Nanobody mutations against an HK97 family phage prohead protease

The site on this Macrococcus prohead protease poses a mixed chemical problem. Its strands and adjoining loops set hydrophobic side chains among acidic and basic ones, so a binder must cover nonpolar surface without stranding polar groups. The binder is a 120-residue nanobody (VHH).

Target sequence: MSQEITGYAIRFNEWCKTDRYNKCMLIKEALSKEVLKDVRLLFNHDWNKVLARQGAGTLTLTIDDKGLRYTSSLTNTSYAKEVFNMIKSNNYNCCEIKVKYNEKYSKRSYNAKEQVYETIISKVDEIVEISILDEPDVNNNKVYAKDRENDLKRIKKLKEEIRRL

Starting design: QVQLQESGGGLVQPGGSLRLSCAASGSIENMNDVGWYRQDPGKGRELVALIFSGGTTNYAGSVKGRFTISRDNAKNTVYLEMSSLKPEDTAVYYCNAQPSWWMSSGSNFWGQGTQVTVSS

Predicted complex (target, then binder):
Amino acid sequence: MSQEITGYAIRFNEWCKTDRYNKCMLIKEALSKEVLKDVRLLFNHDWNKVLARQGAGTLTLTIDDKGLRYTSSLTNTSYAKEVFNMIKSNNYNCCEIKVKYNEKYSKRSYNAKEQVYETIISKVDEIVEISILDEPDVNNNKVYAKDRENDLKRIKKLKEEIRRL
Amino acid sequence: QVQLQESGGGLVQPGGSLRLSCAASGSIENMNDVGWYRQDPGKGRELVALIFSGGTTNYAGSVKGRFTISRDNAKNTVYLEMSSLKPEDTAVYYCNAQPSWWMSSGSNFWGQGTQVTVSS
């Protein structure tokens, strides 16, 4: 049974709130192919619930102009099936990334208008994991079931064909 | 999850000294940075001092030369030695720990704060 998902784990040059007093941004150059080594996709940051893995060929990561894109064939475990069904029904719709970085490749400044600290990260040392979340995330990194994405494209094409009639 | 507890605040005269402590319920050795922020009512939290996992420190310009941040990994405690205190240093001081990793949804730990009042 194919359980495929896609989305962005993080978008470049977009602020992500890390708490009420801090927000962070990765610039495009912050990620290199060197950090795309055997990354795991988890459910809710739980290392006992691996959904996919680069080393197993079930997770593919691509750096593009917008960010870090993933495509994944989820494992066939009971928890992965449950997670996939929740994604397919749009009850789980968020993905997030956990990285390590060295502070010398970051710049922190204060935004007095918003009363928050802004950190721009220019180099990531490691992608620790990416996760599908069971709660909404304010940082707008959505996840889609791949069958749903293909269906939406098919519907769009049909609508264009109908307009010509 | 790490819990942080600040202590050492109080009332002191201008020119006086205080030592703040931030005790962590877990290891601070793997944190990207640990440090101190301060806040007046109705305002944002001003960064005061940071100590990074490699031992490098960073200070706000307003406290440089007067405050010293340090840590004791064995005790899981970070200290802020404050000297030559001024009335404008009056604030609630908060300890913050940022893990050695970053998540887009947030992962910082904050203490509950300790009051420092500099007044004659």
């Amino acid at each position: 049974m194919s359980q495929e998902i896609t989305g962005y784990a993080i978008r470049f040059n977009e602020w992500c709130k890390t708490d009420r007093y801090n927000k962070c941004m990765l610039i495009k150059e912050a990620l290199s192919k060197e950090v795309l080594k055997d990354v795991r996709l988890l459910f809710n940051h739980d290392w006992n619930k691996v959904l996919a893995r680069q080393g197993a060929g079930t997770l593919t990561l691509t750096i593009d102009d917008k960010g870090l894109r993933y495509t994944s064939s989820l494992t066939n475990t009971s928890y992965a099936k449950e997670v996939f069904n929740m994604i397919k029904s749009n009850n789980y719709n968020c993905c997030e990334i956990k990285v390590k970085y060295n502070e010398k490749y970051s710049k922190r400044s204060y935004n007095a208008k918003e009363q928050v600290y802004e950190t721009i990260i220019s180099k990531v040392d490691e992608i620790v994991e990416i996760s599908i979340l069971d709660e909404p995330d304010v940082n707008n990194n959505k996840v889609y079931a791949k069958d749903r994405e293909n269906d939406l494209k098919r519907i769009k094409k049909l609508k264009e064909e109908i307009r010509r009639l | 999850q790490v819990q942080l507890q600040e202590s050492g605040g109080g009332l002191v005269q201008p020119g006086g000294s205080l030592r703040l402590s931030c005790a962590a319920s877990g290891s601070i050795e793997n944190m990207n940075d640990v440090g101190w922020y301060r806040q007046d009512p109705g305002k944002g939290r001003e960064l005061v001092a940071l100590i990074f996992s490699g031992g490098t420190t960073n200070y706000a310009g307003s406290v440089k030369g007067r405050f010293t941040i340090s840590r004791d990994n064995a005790k899981n405690t970070v200290y802020l030695e404050m000297s030559s205190l001024k009335p404008e240093d009056t604030a609630v001081y908060y300890c913050n720990a940022q893990p050695s990793w970053w998540m887009s949804s947030g992962s910082n730990f904050w203490g509950q704060g300790t009051q420092v009042t500099v007044s004659s």

Numbering is sequential along each chain and follows no antibody scheme. All structures and outcomes here are computed, and although plausible they remain untested. Each trial mutates the nanobody and is compared with the parent, the best design up to that point.

Trial 1. Q98E replaces a CDR3 glutamine that hydrogen bonds to target Y101. The variant comes out behind in the prediction. It has no reliable pose, so its contacts are unknown. Glutamate keeps the shape but trades a hydrogen-bond donor for a negative charge, which may suit this spot poorly.

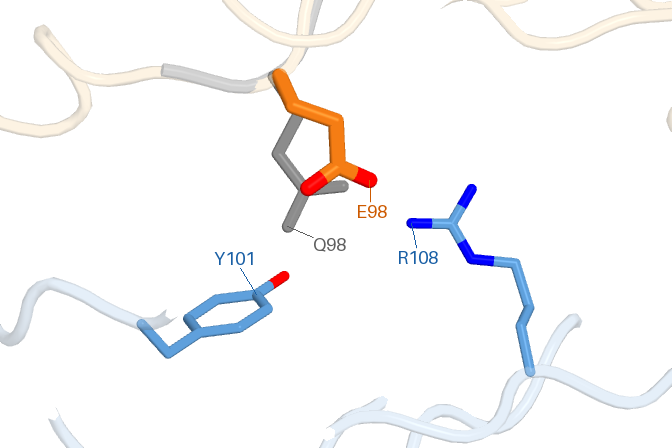
Q98E near target Y101 and R108, with the old side chain gray, the new one orange and target residues blue, as in all close-ups. Throughout, dashed lines are the polar contacts of just the one model drawn; the text follows the consensus of the predictions, so the two can differ.

Trial 2. D33F removes a CDR1 salt bridge to target R108, while S104V replaces a CDR3 serine that rests against target C16 and bonds through its backbone to target N139. The pair scores below the parent, and its placement is uncertain. Both mutations swap small polar groups for hydrophobic ones, but their effects cannot be separated.

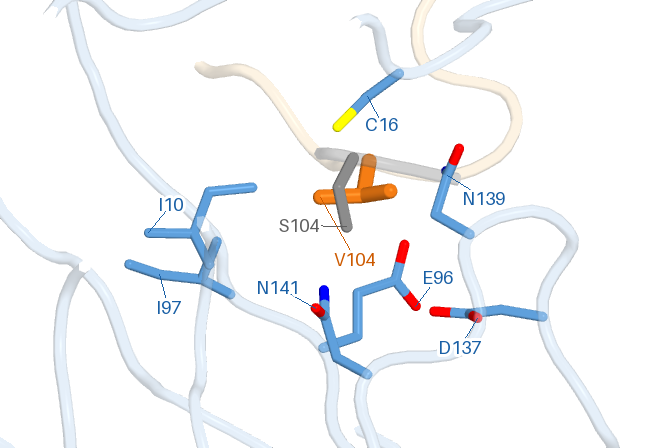
S104V among target C16, E96, I97 and N139.

Trial 3. F52A trims a CDR2 ring that lies against target E103. The result is a poorer predicted binder, with no dependable pose. A methyl group probably cannot cover the surface that the ring does.

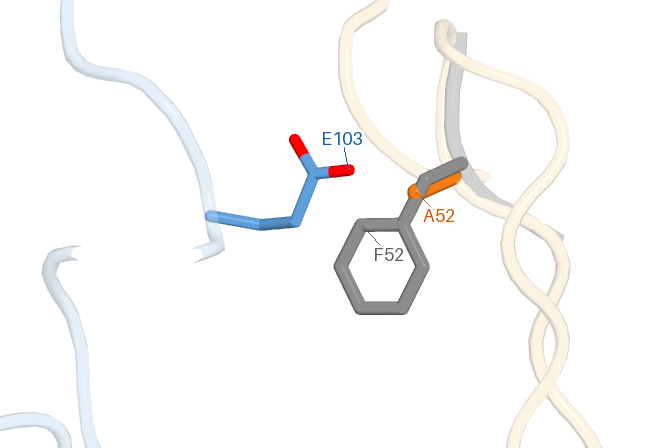
F52A beside target E103, overlaid on the parent's pose.

Trial 4. D33S changes the aspartate paired with target R108. W102F changes a CDR3 tryptophan that packs against target I10, C16, T18, C24, L26, V99, Y101 and I121 and shares a backbone hydrogen bond with V99. This variant comes out far ahead in the prediction and becomes the parent. S33 makes no lasting contact, whereas F102 keeps everything except I10. Binder R45 gains a backbone hydrogen bond to target Y117, and binder W101 reaches target K100. The smaller ring may seat better in this largely hydrophobic pocket, though either mutation could be responsible. The salt bridge is evidently dispensable here.

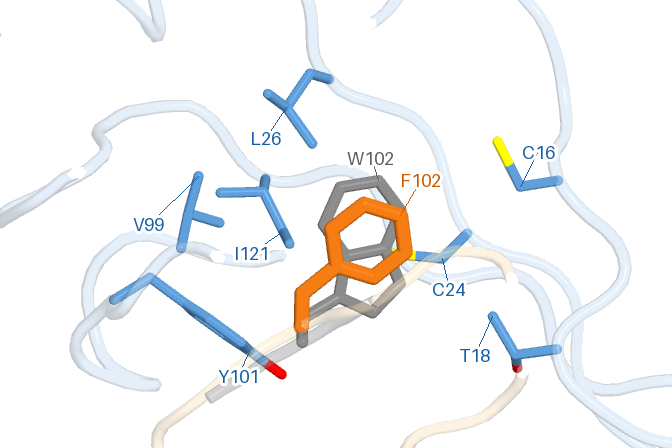
W102F among target C16, T18, C24, L26, V99, Y101 and I121.

Trial 5. P99Y replaces a CDR3 proline that has no persistent contact with the target. The change is computed to be strongly unfavorable. Tyrosine finds no partner either, yet the interface shifts. Binder T56, W101 and M103 gain contacts with target E103, V99 and C24, respectively, while binder N32, R45 and Q98 lose contacts with target E103, Y117 and Y101. Proline probably serves to hold the loop in shape.

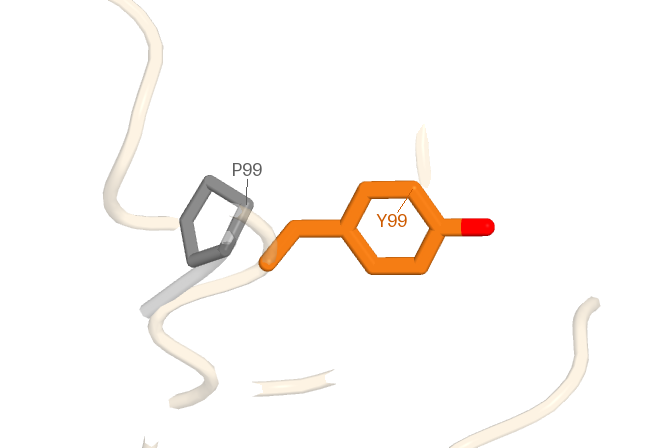
P99Y, with no target residue close enough to be drawn.

Trial 6. S100I and G106H both alter CDR3, where the serine makes a backbone-to-backbone hydrogen bond with target Y101 and the glycine grazes target T18. Together they are expected to hurt. I100 packs against target K100 but lacks the backbone bond, and H106 only brushes target T18 and E96. Binder S107 settles against T18, while binder N32 and W101 lose target E103 and K100. The added bulk may disturb the backbone pairing.

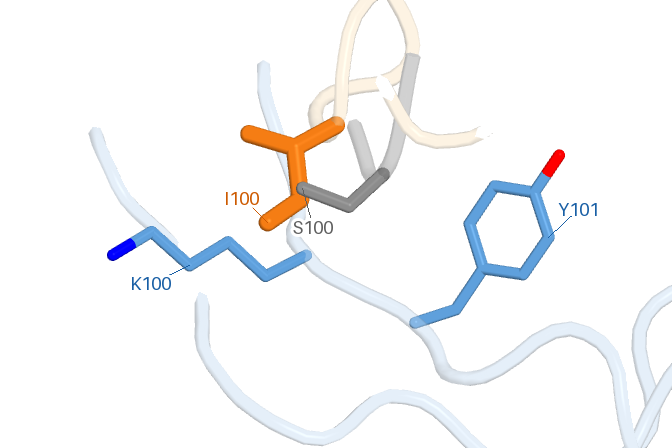
S100I beside target K100 and Y101.

Trial 7. S104P replaces a serine that, in this parent, touches target C16 and hydrogen bonds to target E96 through both backbone and side chain. The variant is a better predicted binder and is carried forward. Proline gives up those bonds, packs against target C16, E96 and N139, and makes a backbone hydrogen bond to N139. Its compact ring probably fits this surface while restraining the loop.

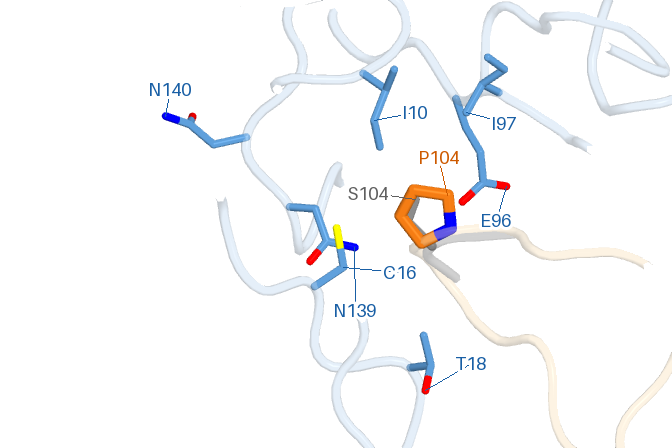
S104P among target C16, E96, I97 and N139.

Trial 8. S100N changes the serine whose backbone pairs with target Y101, and F102E changes the ring in the hydrophobic pocket. The combination scores far below the parent and yields no trustworthy pose. Burying a carboxylate among target L26, V99 and I121 would be costly, making F102E the likelier cause, although this trial does not isolate it.

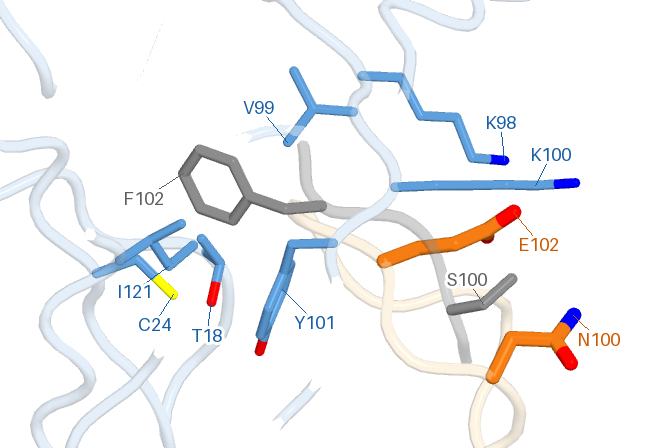
F102E and S100N near target C24, V99, K100, Y101 and I121.

Trial 9. S100G removes the side chain at the backbone pairing with target Y101, and P104L replaces the proline lying against target C16, E96 and N139. The pair is expected to hurt greatly, and the model cannot place the variant with confidence. Both mutations free the backbone, so CDR3 may become too flexible.

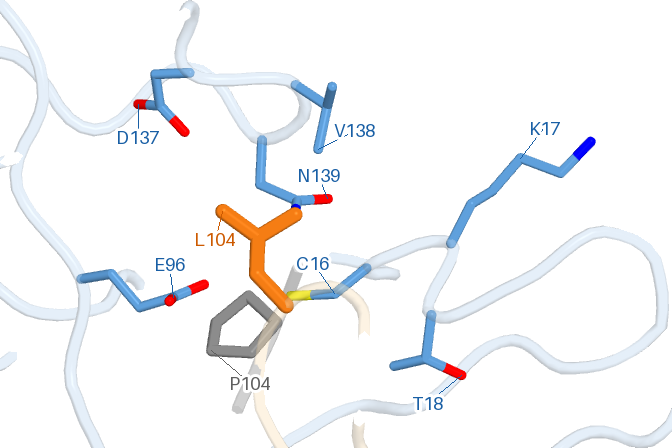
P104L near target C16, E96 and N139, overlaid on the parent's pose.

Trial 10. F102L alters the pocket residue, and S107M alters a CDR3 serine that only skims target T18. The variant comes out far behind in the prediction. Leucine retains target C24, V99, Y101, I121 and the backbone bond, but loses C16, T18 and L26. M107 still just skims T18. Binder N108 and W110 gain contacts with target D19, while binder R45 loses its bond to target Y117. Incomplete filling of the pocket is a plausible cause.

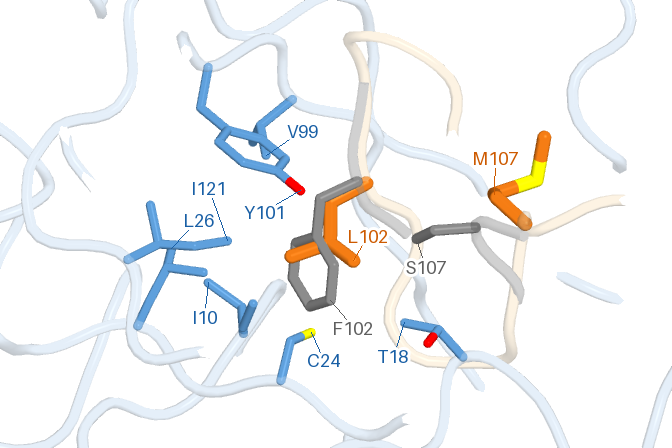
F102L and S107M with target T18, C24, L26, V99, Y101 and I121.

Trial 11. N32D changes a CDR1 asparagine that hydrogen bonds to the backbone of target Y101 and touches target E103. P104S removes the proline next to target C16, E96 and N139. The result is a much poorer predicted binder whose pose is unresolved. Aspartate may be repelled by E103, and serine may loosen the loop, but their shares are unknown.

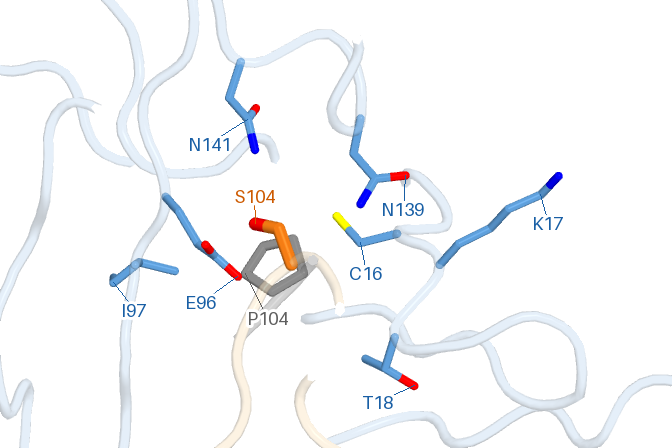
P104S near target C16, E96, I97 and N139.

Trial 12. W101Y changes a CDR3 ring that lies against target K98 and K100, and N108Q lengthens a CDR3 residue in faint contact with target T18, D19 and N22. The variant is about level with the parent in the prediction and is not kept. The new tyrosine touches both lysines, and Q108 packs and hydrogen bonds with target N22. Either ring seems able to cover the lysine side chains, and the added bond brings no evident net gain.

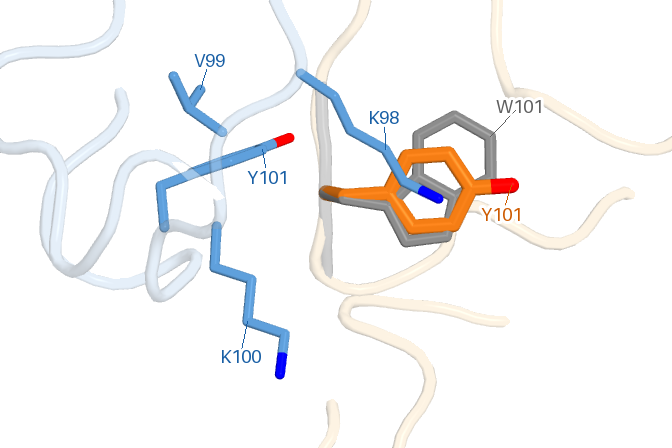
Binder W101Y with target K98, V99, K100 and Y101.

Trial 13. T57I changes a CDR2 threonine with no stable target contact, and S100N again changes the serine paired with target Y101. The variant scores above the parent and replaces it. I57 makes no stable contact either, and N100 keeps the same backbone bond, so the contacts do not explain the gain. The tolerance of asparagine here does point further toward F102E in trial 8.

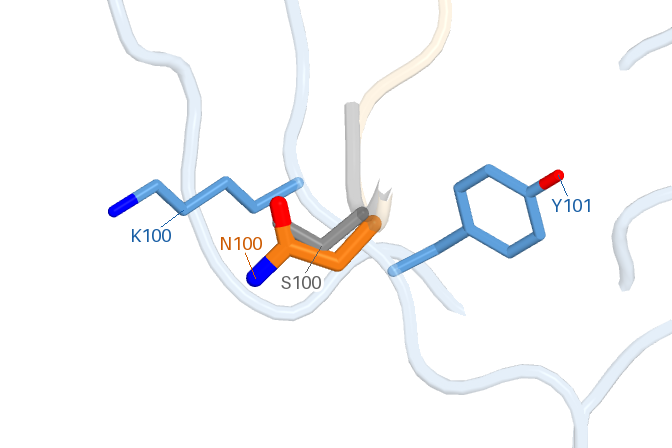
S100N beside target K100 and Y101.

Trial 14. W101F changes the ring against target K98 and K100, and P104S replaces a proline that now touches target I97 as well as C16, E96 and N139. The pair is computed to be unfavorable. F101 retains both lysines, and binder F102 reaches target I10. S104 hydrogen bonds to E96 and N139 but loses its packing on E96 and I97, a more visible cost than any at binder position 101.

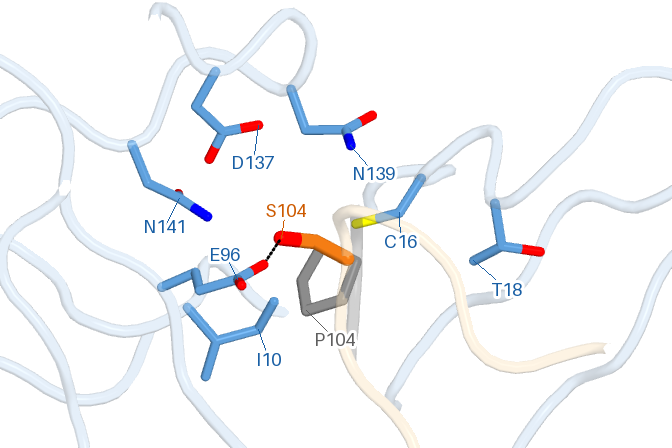
P104S with target I10, C16, E96 and N139.

Trial 15. P104S alone replaces the proline against target C16, E96, I97 and N139. It comes out behind in the prediction. Serine touches C16 and N139 and forms a backbone hydrogen bond to N139, but no longer packs on E96 or I97. This agrees with trial 7 and suggests that the same mutation contributes to the losses in trials 11 and 14.

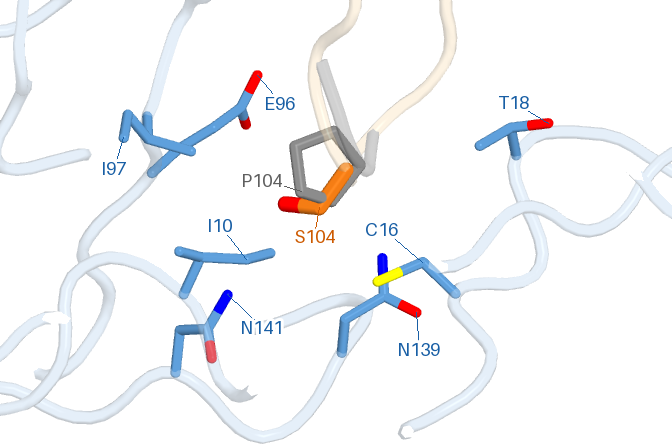
P104S with target C16, E96, I97 and N139.

Trial 16. P104M replaces the same proline, and S107N replaces the serine at the edge of target T18. The variant scores below the parent. Methionine loses target I97 but packs on I10, C16, E96, N139 and N141, with backbone hydrogen bonds to E96 and N139. N107 bonds to T18, and binder F102 reaches I10. These extra contacts do not account for the decline, which may reflect the loss of proline's rigidity.

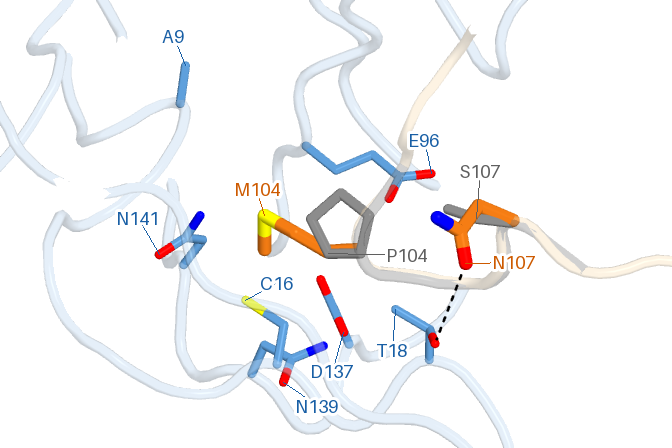
P104M and S107N near target C16, T18, E96, N139 and N141.

The best design overall comes from trial 13 and carries D33S, T57I, S100N, W102F and S104P. It is a far better predicted binder than the starting design, and its interface is modelled with confidence.

Final design: QVQLQESGGGLVQPGGSLRLSCAASGSIENMNSVGWYRQDPGKGRELVALIFSGGTINYAGSVKGRFTISRDNAKNTVYLEMSSLKPEDTAVYYCNAQPNWFMPSGSNFWGQGTQVTVSS

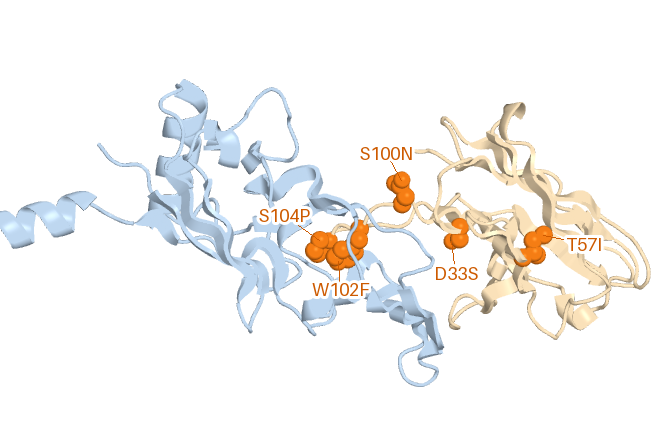
The final complex, with the target pale blue, the binder pale orange and side chains that differ from the start as orange spheres.

The predictions favor an interface centered on CDR3. Binder position 102 suits phenylalanine, filling the pocket of target C16, T18, C24, L26, V99, Y101 and I121, while the backbones of binder residues 100 and 102 pair with target Y101 and V99. Position 100 accepts the small polar serine or asparagine, and position 101 accepts tryptophan or tyrosine against target K98 and K100. Proline is favored at 104, where it packs on the target, and at 99, where it probably shapes the loop. Binder M103 and S105 complete the contact around target H45, E96 and K98.

Around this core, the predictions favor neutral amides at binder positions 32 and 98, both bonding to target Y101, and the F52 ring against target E103. Framework residues Y37, R45, L47 and W110, never varied here, engage target D19, Y21, R108 and Y117. Changes to avoid are replacing either proline, trimming F52 and placing an acid at 98. On the weaker evidence of paired mutations, the same goes for an acid at 32 or 102, leucine at 102, and glycine or isoleucine at 100. Additional contacts alone are not a dependable route to stronger predicted binding.